The starting design is a 69-residue helical minibinder set against a DUF2267 domain-containing protein from the Terrabacteria group.

Target: MQYEEFIEKVRDRTQSTPATAAIATASTLTTLGERVSGGEAEDLASQLPKELKGQLSGQPQENAGSFSIDEFFQRVARREGVSNQQAQEHAKAVIRVISEAVTGGELKDVQSQLPVEFAPLFG

Starting design: MPKMSEEEVKGFVRILKKDIAETRKAEGMSEAEIKELVDKVVTLLSNIKGMNPAERPFYYNILLERATQ

Structure prediction before any mutation:
Amino acid sequence: MQYEEFIEKVRDRTQSTPATAAIATASTLTTLGERVSGGEAEDLASQLPKELKGQLSGQPQENAGSFSIDEFFQRVARREGVSNQQAQEHAKAVIRVISEAVTGGELKDVQSQLPVEFAPLFG
Amino acid sequence: MPKMSEEEVKGFVRILKKDIAETRKAEGMSEAEIKELVDKVVTLLSNIKGMNPAERPFYYNILLERATQ
């Protein structure tokens, strides 16, 4: 899946604009990379368009942490400048497009490393 | 702090150009006015040197809003 197609699919799922979809994607990938750093993040990022890899796998270790799903959505909301509810909808849409873009069990492997409270993020 | 890759920046600029073209054309802007707005946004993006890469998504929307004022 190419970058422009990825962003268009996020836009379609969020009923937004191209810029909003790109910002939602960047915010979600950045936050996911902070929660799931290291090898799992790098494996998933290797299947993303080249424009998106660094958003997921390039996060500083100092920002990494074992934060809750509530903090996950709060970080996405702050990064986008949107409500918490809108951030949840955007993050779920981005994850769904990732599931269409990647093959094998890479996304399931990432989910398996997270507490069960993260299940709503993966649908 | 890792810098945003050149590929990431180029991709985001392509998407912002598409967004501006769609939004501003629907609002009745001429092609010349759209080009000027795009050039202003690209310039503003180039001026955010040293910004934490993890916080750049937050500022992209703010910069777009400022460019339209």

The binder's first helix lays Phe12 and Ile15 on a nonpolar patch formed by target Tyr3, Ile7, Pro18, Ala22 and Ile23, with salt bridges on either side. Its third helix rests on target Ala19, Ile23 and Ala26. All structures and binding effects here are computed, not measured in a laboratory. Each variant is compared with the parent sequence, the best design up to that point.

What does E7H/E8D/F58D do? Binder Glu7 pairs with target Lys50 but lies near the like-charged Glu51. Binder Glu8 hydrogen-bonds to target Gln55, and binder Phe58 grazes target Arg79.

Prediction: The variant is strongly disfavored by the calculation. It cannot be placed reliably on the target, and no one substitution can be blamed.

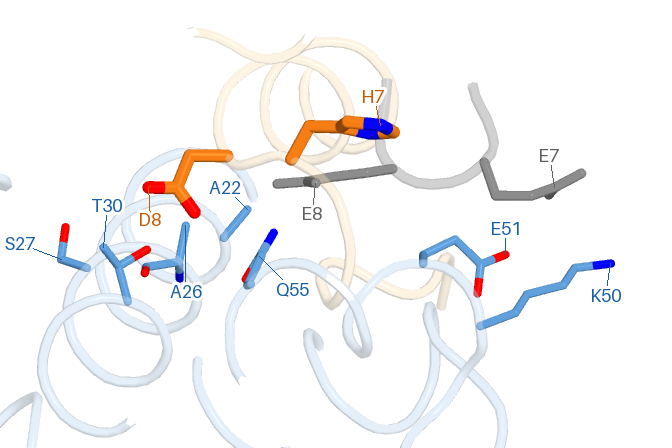
E7H/E8D with target residues including Lys50, Glu51 and Gln55; old side chains are gray, new ones orange and target residues blue. Here and below, any dashes link polar atoms that lie close in one sampled model; the text goes by what most predictions agree on, which may be fewer bonds.

What about E7A alone, which removes the binder's acid beside target Lys50 and Glu51?

Prediction: The calculation favors it, and it becomes the parent sequence. Binder Ala7 still touches target Lys50. Relief from repulsion by Glu51 may outweigh the lost salt bridge.

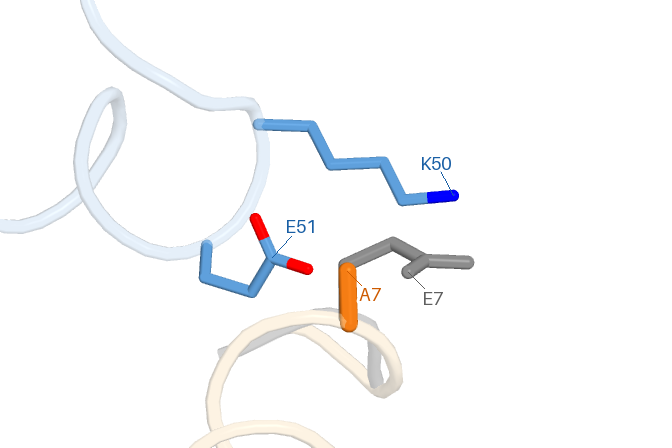
E7A beside target Lys50 and Glu51.

How does K18I/D19E/K35E fare? Binder Asp19 hydrogen-bonds to target Thr17 and the backbone of Ala19. In this parent, neither binder lysine has a steady partner on the target.

Prediction: This variant is disfavored, and its placement is uncertain. The longer glutamate may fit the aspartate's hydrogen bonds poorly, though its effect is not isolated.

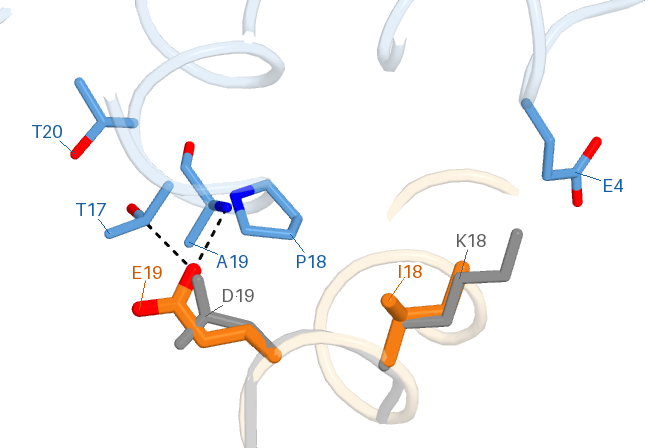
K18I/D19E with target Glu4, Thr17, Pro18, Ala19 and Thr20.

What happens with N52T, at a binder loop residue that only brushes target Pro60 and Glu62?

Prediction: The substitution is heavily disfavored, with no dependable binding arrangement. Such slight contacts do not explain the result.

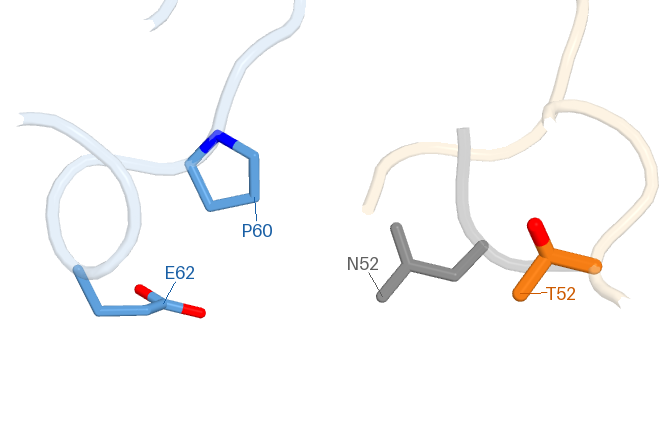
N52T near target Pro60 and Glu62.

What follows from A54R/F58Y/L64I in the third helix? Binder Ala54 makes a backbone hydrogen bond to target Arg79, which binder Phe58 grazes, and binder Leu64 rests on target Ala19.

Prediction: Strongly favored by the calculation, these substitutions join E7A in the parent sequence. None of the new residues holds a steady target contact, and the binder shifts. Its Gly11 gains a backbone hydrogen bond to target Tyr3, while its Arg14 and Ile15 gain packing against target Glu4 and Ala19, respectively. Binder Asp19, Arg56 and Pro57 lose their respective contacts with target Thr17, Gln55 and Ala26. The benefit probably comes from this reseating, in which the first and second helices carry the interface, but no single substitution can take the credit.

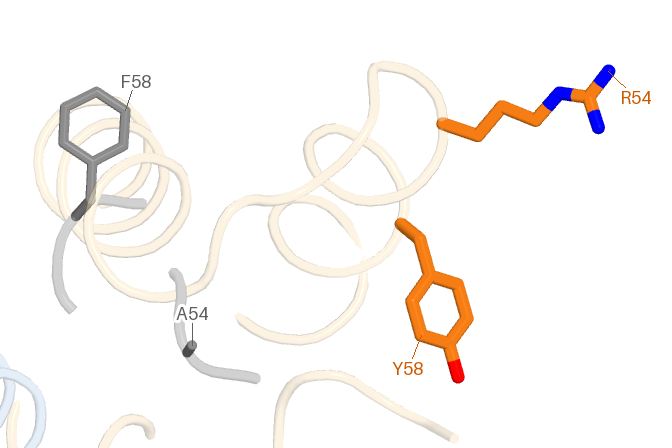
A54R/F58Y, with no target residue near enough to be drawn.

What is the effect of G11L/L44F/I48V? Binder Gly11 bonds to target Tyr3, and binder Leu44 touches target Ile23 and Glu80. Binder Ile48 sits among target Ile23, Ala26, Ser27, Thr30 and Arg79.

Prediction: The calculation strongly disfavors the combination and finds no convincing placement. Leucine may crowd the close approach that glycine allows, or valine may underfill the site at position 48.

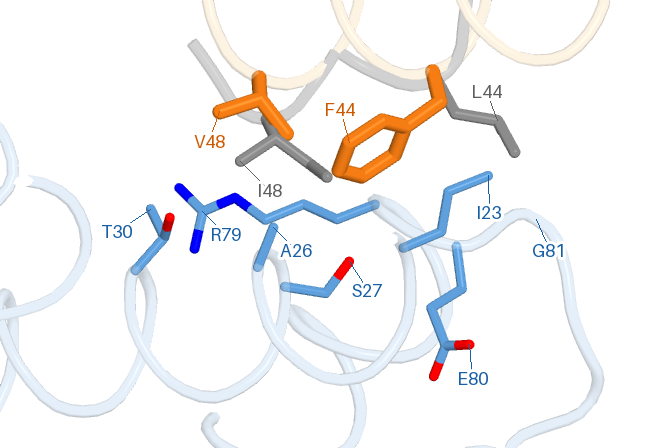
L44F/I48V with target residues including Ile23, Thr30, Arg79 and Glu80.

How does D19V compare? Binder Asp19 lies against target Pro18 and Ala19 and hydrogen-bonds to the latter's backbone.

Prediction: Valine is disfavored by a wide margin. It keeps contact with target Pro18, but its side chain cannot hydrogen-bond. Binder Ile15 also leaves target Ala19, and the salt bridges from binder Lys18 and Glu22 to target Glu8 and Arg11 disappear. The aspartate probably anchors this stretch by bonding to an exposed backbone amide at the start of a target helix.

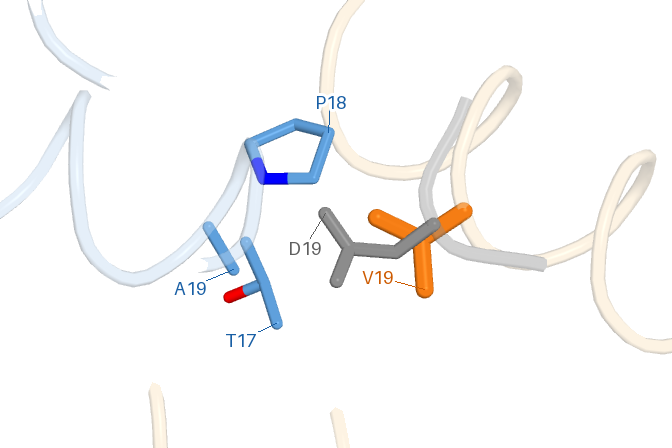
D19V beside target Thr17, Pro18 and Ala19.

What comes of A7L/V41A/L44E? Binder Ala7 touches target Lys50, binder Val41 skims target Ala19 and Ile23, and binder Leu44 meets target Ile23 and Glu80.

Prediction: This set is strongly disfavored, and its contacts cannot be assigned with confidence. One plausible cost is an acid placed beside the target's nonpolar Ile23 and negative Glu80.

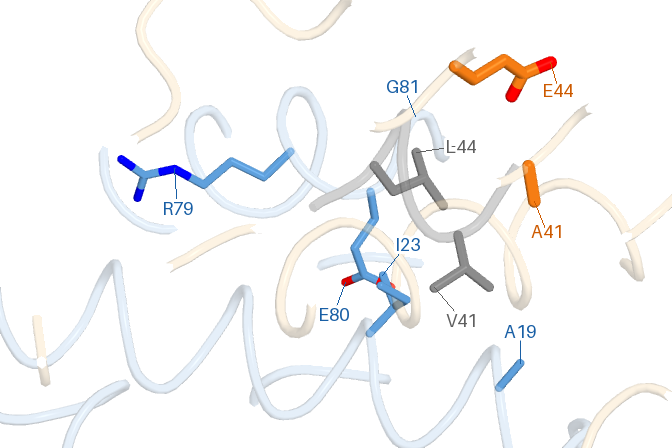
V41A/L44E with target Ala19, Ile23, Arg79, Glu80 and Gly81.

And F12K/L44K/I48L? All three binder residues touch target Ile23, with the phenylalanine also covering target Ala22.

Prediction: The calculation heavily disfavors the variant, leaving its position unresolved. Burying two lysines against a nonpolar surface is likely costly, although the changed shape at binder position 48 could also matter.

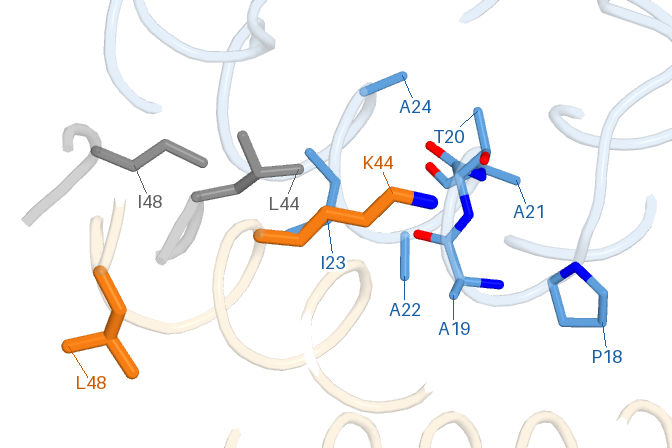
L44K/I48L with the target stretch from Pro18 to Ala24.

Where does K18F/E22K/L37F lead? Binder Lys18 pairs with target Glu8 and leans on Pro18. Binder Glu22 pairs with target Arg11, and binder Leu37 just reaches target Ala19.

Prediction: It is strongly disfavored, and no trustworthy complex emerges. Phenylalanine cannot form the first salt bridge, and lysine would put a like charge near target Arg11, so both may contribute.

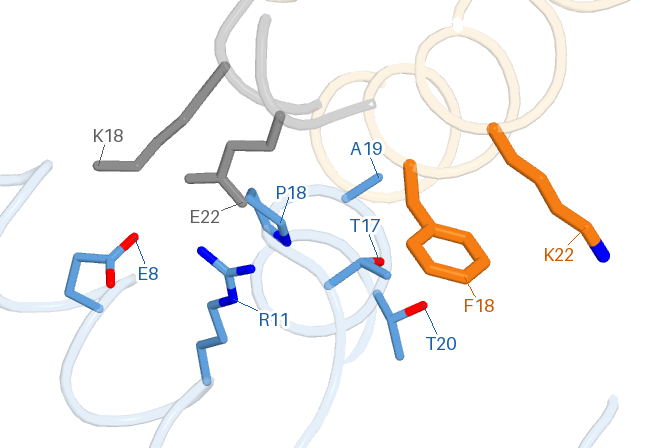
K18F/E22K with target residues including Glu8, Arg11 and Pro18.

What does E8I change, where binder Glu8 lies against target Gln55 and hydrogen-bonds to it?

Prediction: Isoleucine is sharply disfavored by the calculation, and the binder has no well-defined seat. The target's glutamine amide probably needs a polar partner here, which a hydrocarbon side chain cannot supply.

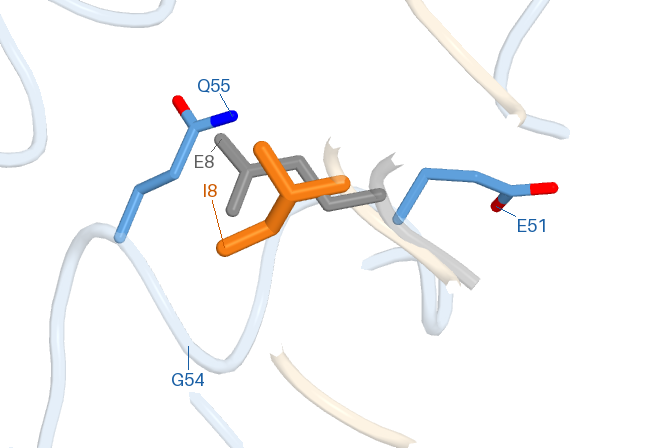
E8I near target Glu51, Gly54 and Gln55.

How does E22D/V41L/I48Y turn out? Binder Glu22 bridges to target Arg11, binder Val41 skims target Ala19 and Ile23, and binder Ile48 fills the site between target Ile23, Thr30 and Arg79.

Prediction: The three together are strongly disfavored. Binder Leu41 now presses on target Ile23, while binder Tyr48 touches target Ala26 and Ser27, hydrogen-bonds to Thr30 and bonds backbone to backbone with Arg79. However, the shorter binder Asp22 scarcely reaches target Arg11, and binder Ala7, Gly11 and Lys18 lose their respective links to target Lys50, Tyr3 and Glu8. Losses along the first helix seem to outweigh the new contacts on the second.

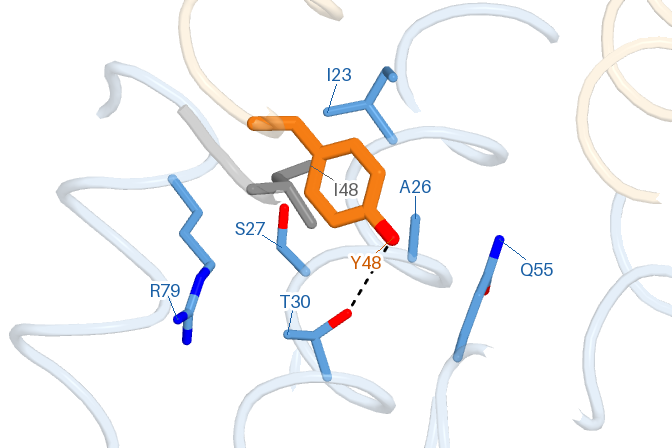
I48Y with target Ile23, Ala26, Ser27, Thr30, Gln55 and Arg79.

What about I15L? Binder Ile15 nestles among target Tyr3, Ile7, Pro18, Ala19 and Ala22.

Prediction: The calculation disfavors leucine by a large margin and cannot settle on a placement. Since both side chains are nonpolar and equal in size, this pocket probably selects for isoleucine's branching.

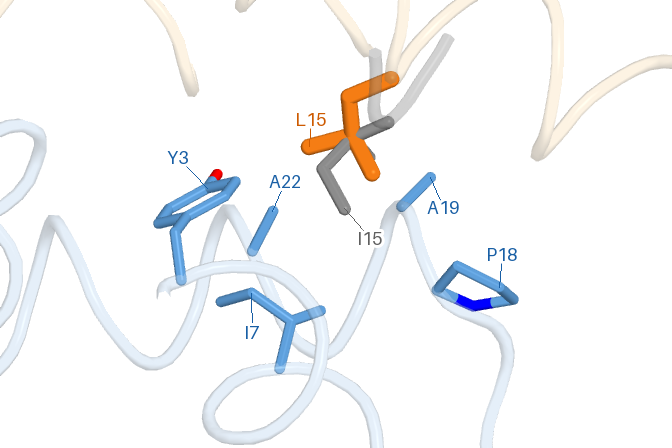
I15L among target Tyr3, Ile7, Pro18, Ala19 and Ala22.

What results from L37I/L44S/I48A? Binder Leu37 grazes target Ala19, while binder Leu44 and Ile48 cover target Ile23 and the surface beside it.

Prediction: This variant is heavily disfavored, without a reliable bound structure. Serine and alanine probably leave too little nonpolar bulk to seat the second helix.

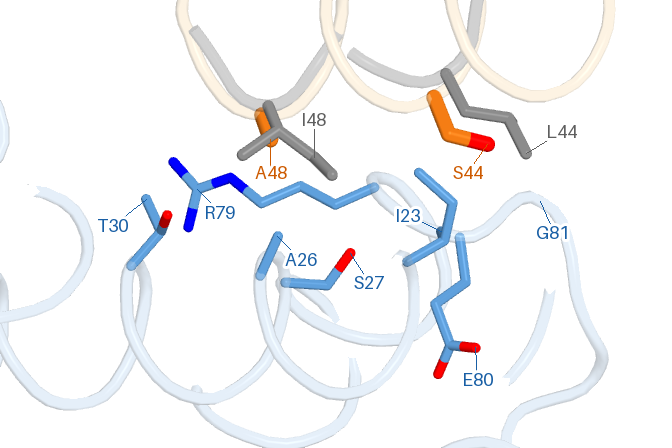
L44S/I48A with target residues including Ile23, Ala26, Thr30 and Glu80.

How does I15R/L44F/N47L fare? Binder Ile15 occupies the pocket by target Tyr3, binder Leu44 touches target Ile23 and Glu80, and binder Asn47 brushes target Arg78 and Arg79.

Prediction: The calculation strongly disfavors it. Binder Arg15 touches target Tyr3 and forms a salt bridge with Glu51, leaving the rest of the pocket. Binder Phe44 lies on target Ile23, Ala26 and Ser27, and binder Leu47 remains marginal. The binder shifts: its Lys3 meets target Pro60 and its Met4 meets target Gly54 and Gln55, but its Ala7 and Glu8 let go of target Lys50 and Gln55. The new contacts apparently do not repay those lost.

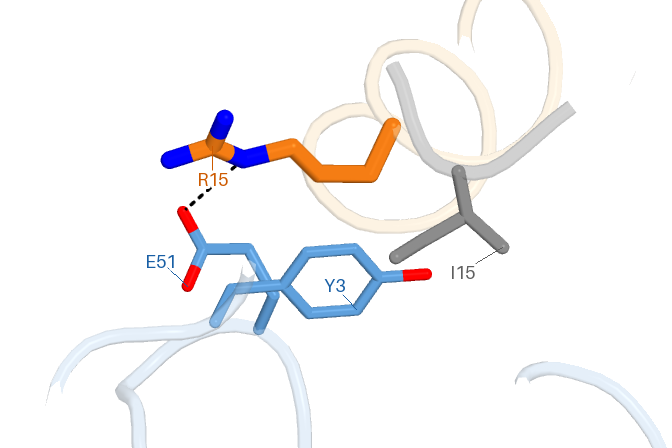
I15R with target Tyr3 and Glu51.

What does A7L/K18I/E22L do? Binder Ala7 touches target Lys50, and binder Lys18 and Glu22 form salt bridges with target Glu8 and Arg11.

Prediction: The combination is strongly disfavored, and its docking is uncertain. Replacing both charged partners with hydrocarbon is a likely cause, though the bulkier binder Leu7 may share the blame.

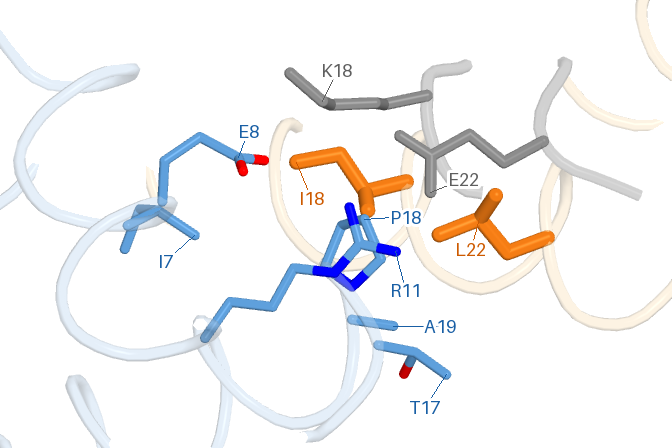
K18I/E22L with target residues including Glu8, Arg11 and Pro18.

The best design overall is E7A/A54R/F58Y/L64I, strongly favored over the start and with a confidently predicted interface.

Final design: MPKMSEAEVKGFVRILKKDIAETRKAEGMSEAEIKELVDKVVTLLSNIKGMNPRERPYYYNILIERATQ

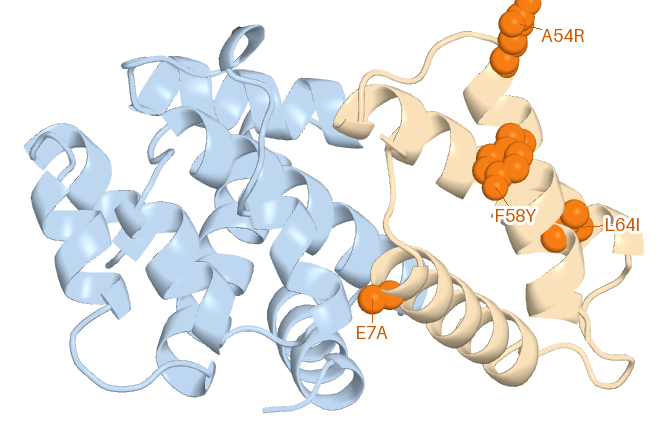
The final complex, with the target pale blue, the binder pale orange and side chains that differ from the start as orange spheres.

Against this target, the predictions favor a closely fitted nonpolar center. Binder Ile15 fills the pocket by target Tyr3, binder Phe12, Leu44 and Leu45 surround target Ile23, and binder Ile48 extends the contact to target Thr30 and Arg79. They also favor matched polar partners around it: binder Glu8 for target Gln55, binder Asp19 for the backbone of target Ala19, binder Arg14 for target Glu4 and Glu51, and binder Lys18 and Glu22 for target Glu8 and Arg11. Alanine is preferred to an acid at binder position 7, and binder Gly11 allows a close backbone approach. Binder Arg54, Tyr58 and Ile64 are favored as a group, despite making no steady contact.

Single substitutions give the clearest predicted support for binder Ala7, Glu8, Ile15, Asp19 and, for unexplained reasons, Asn52. The other preferences rest on modelled contacts or combined changes. The predictions argue against putting charge into the nonpolar center, shrinking or reshaping its side chains, and trading the surrounding hydrogen bonds and salt bridges for hydrophobic bulk.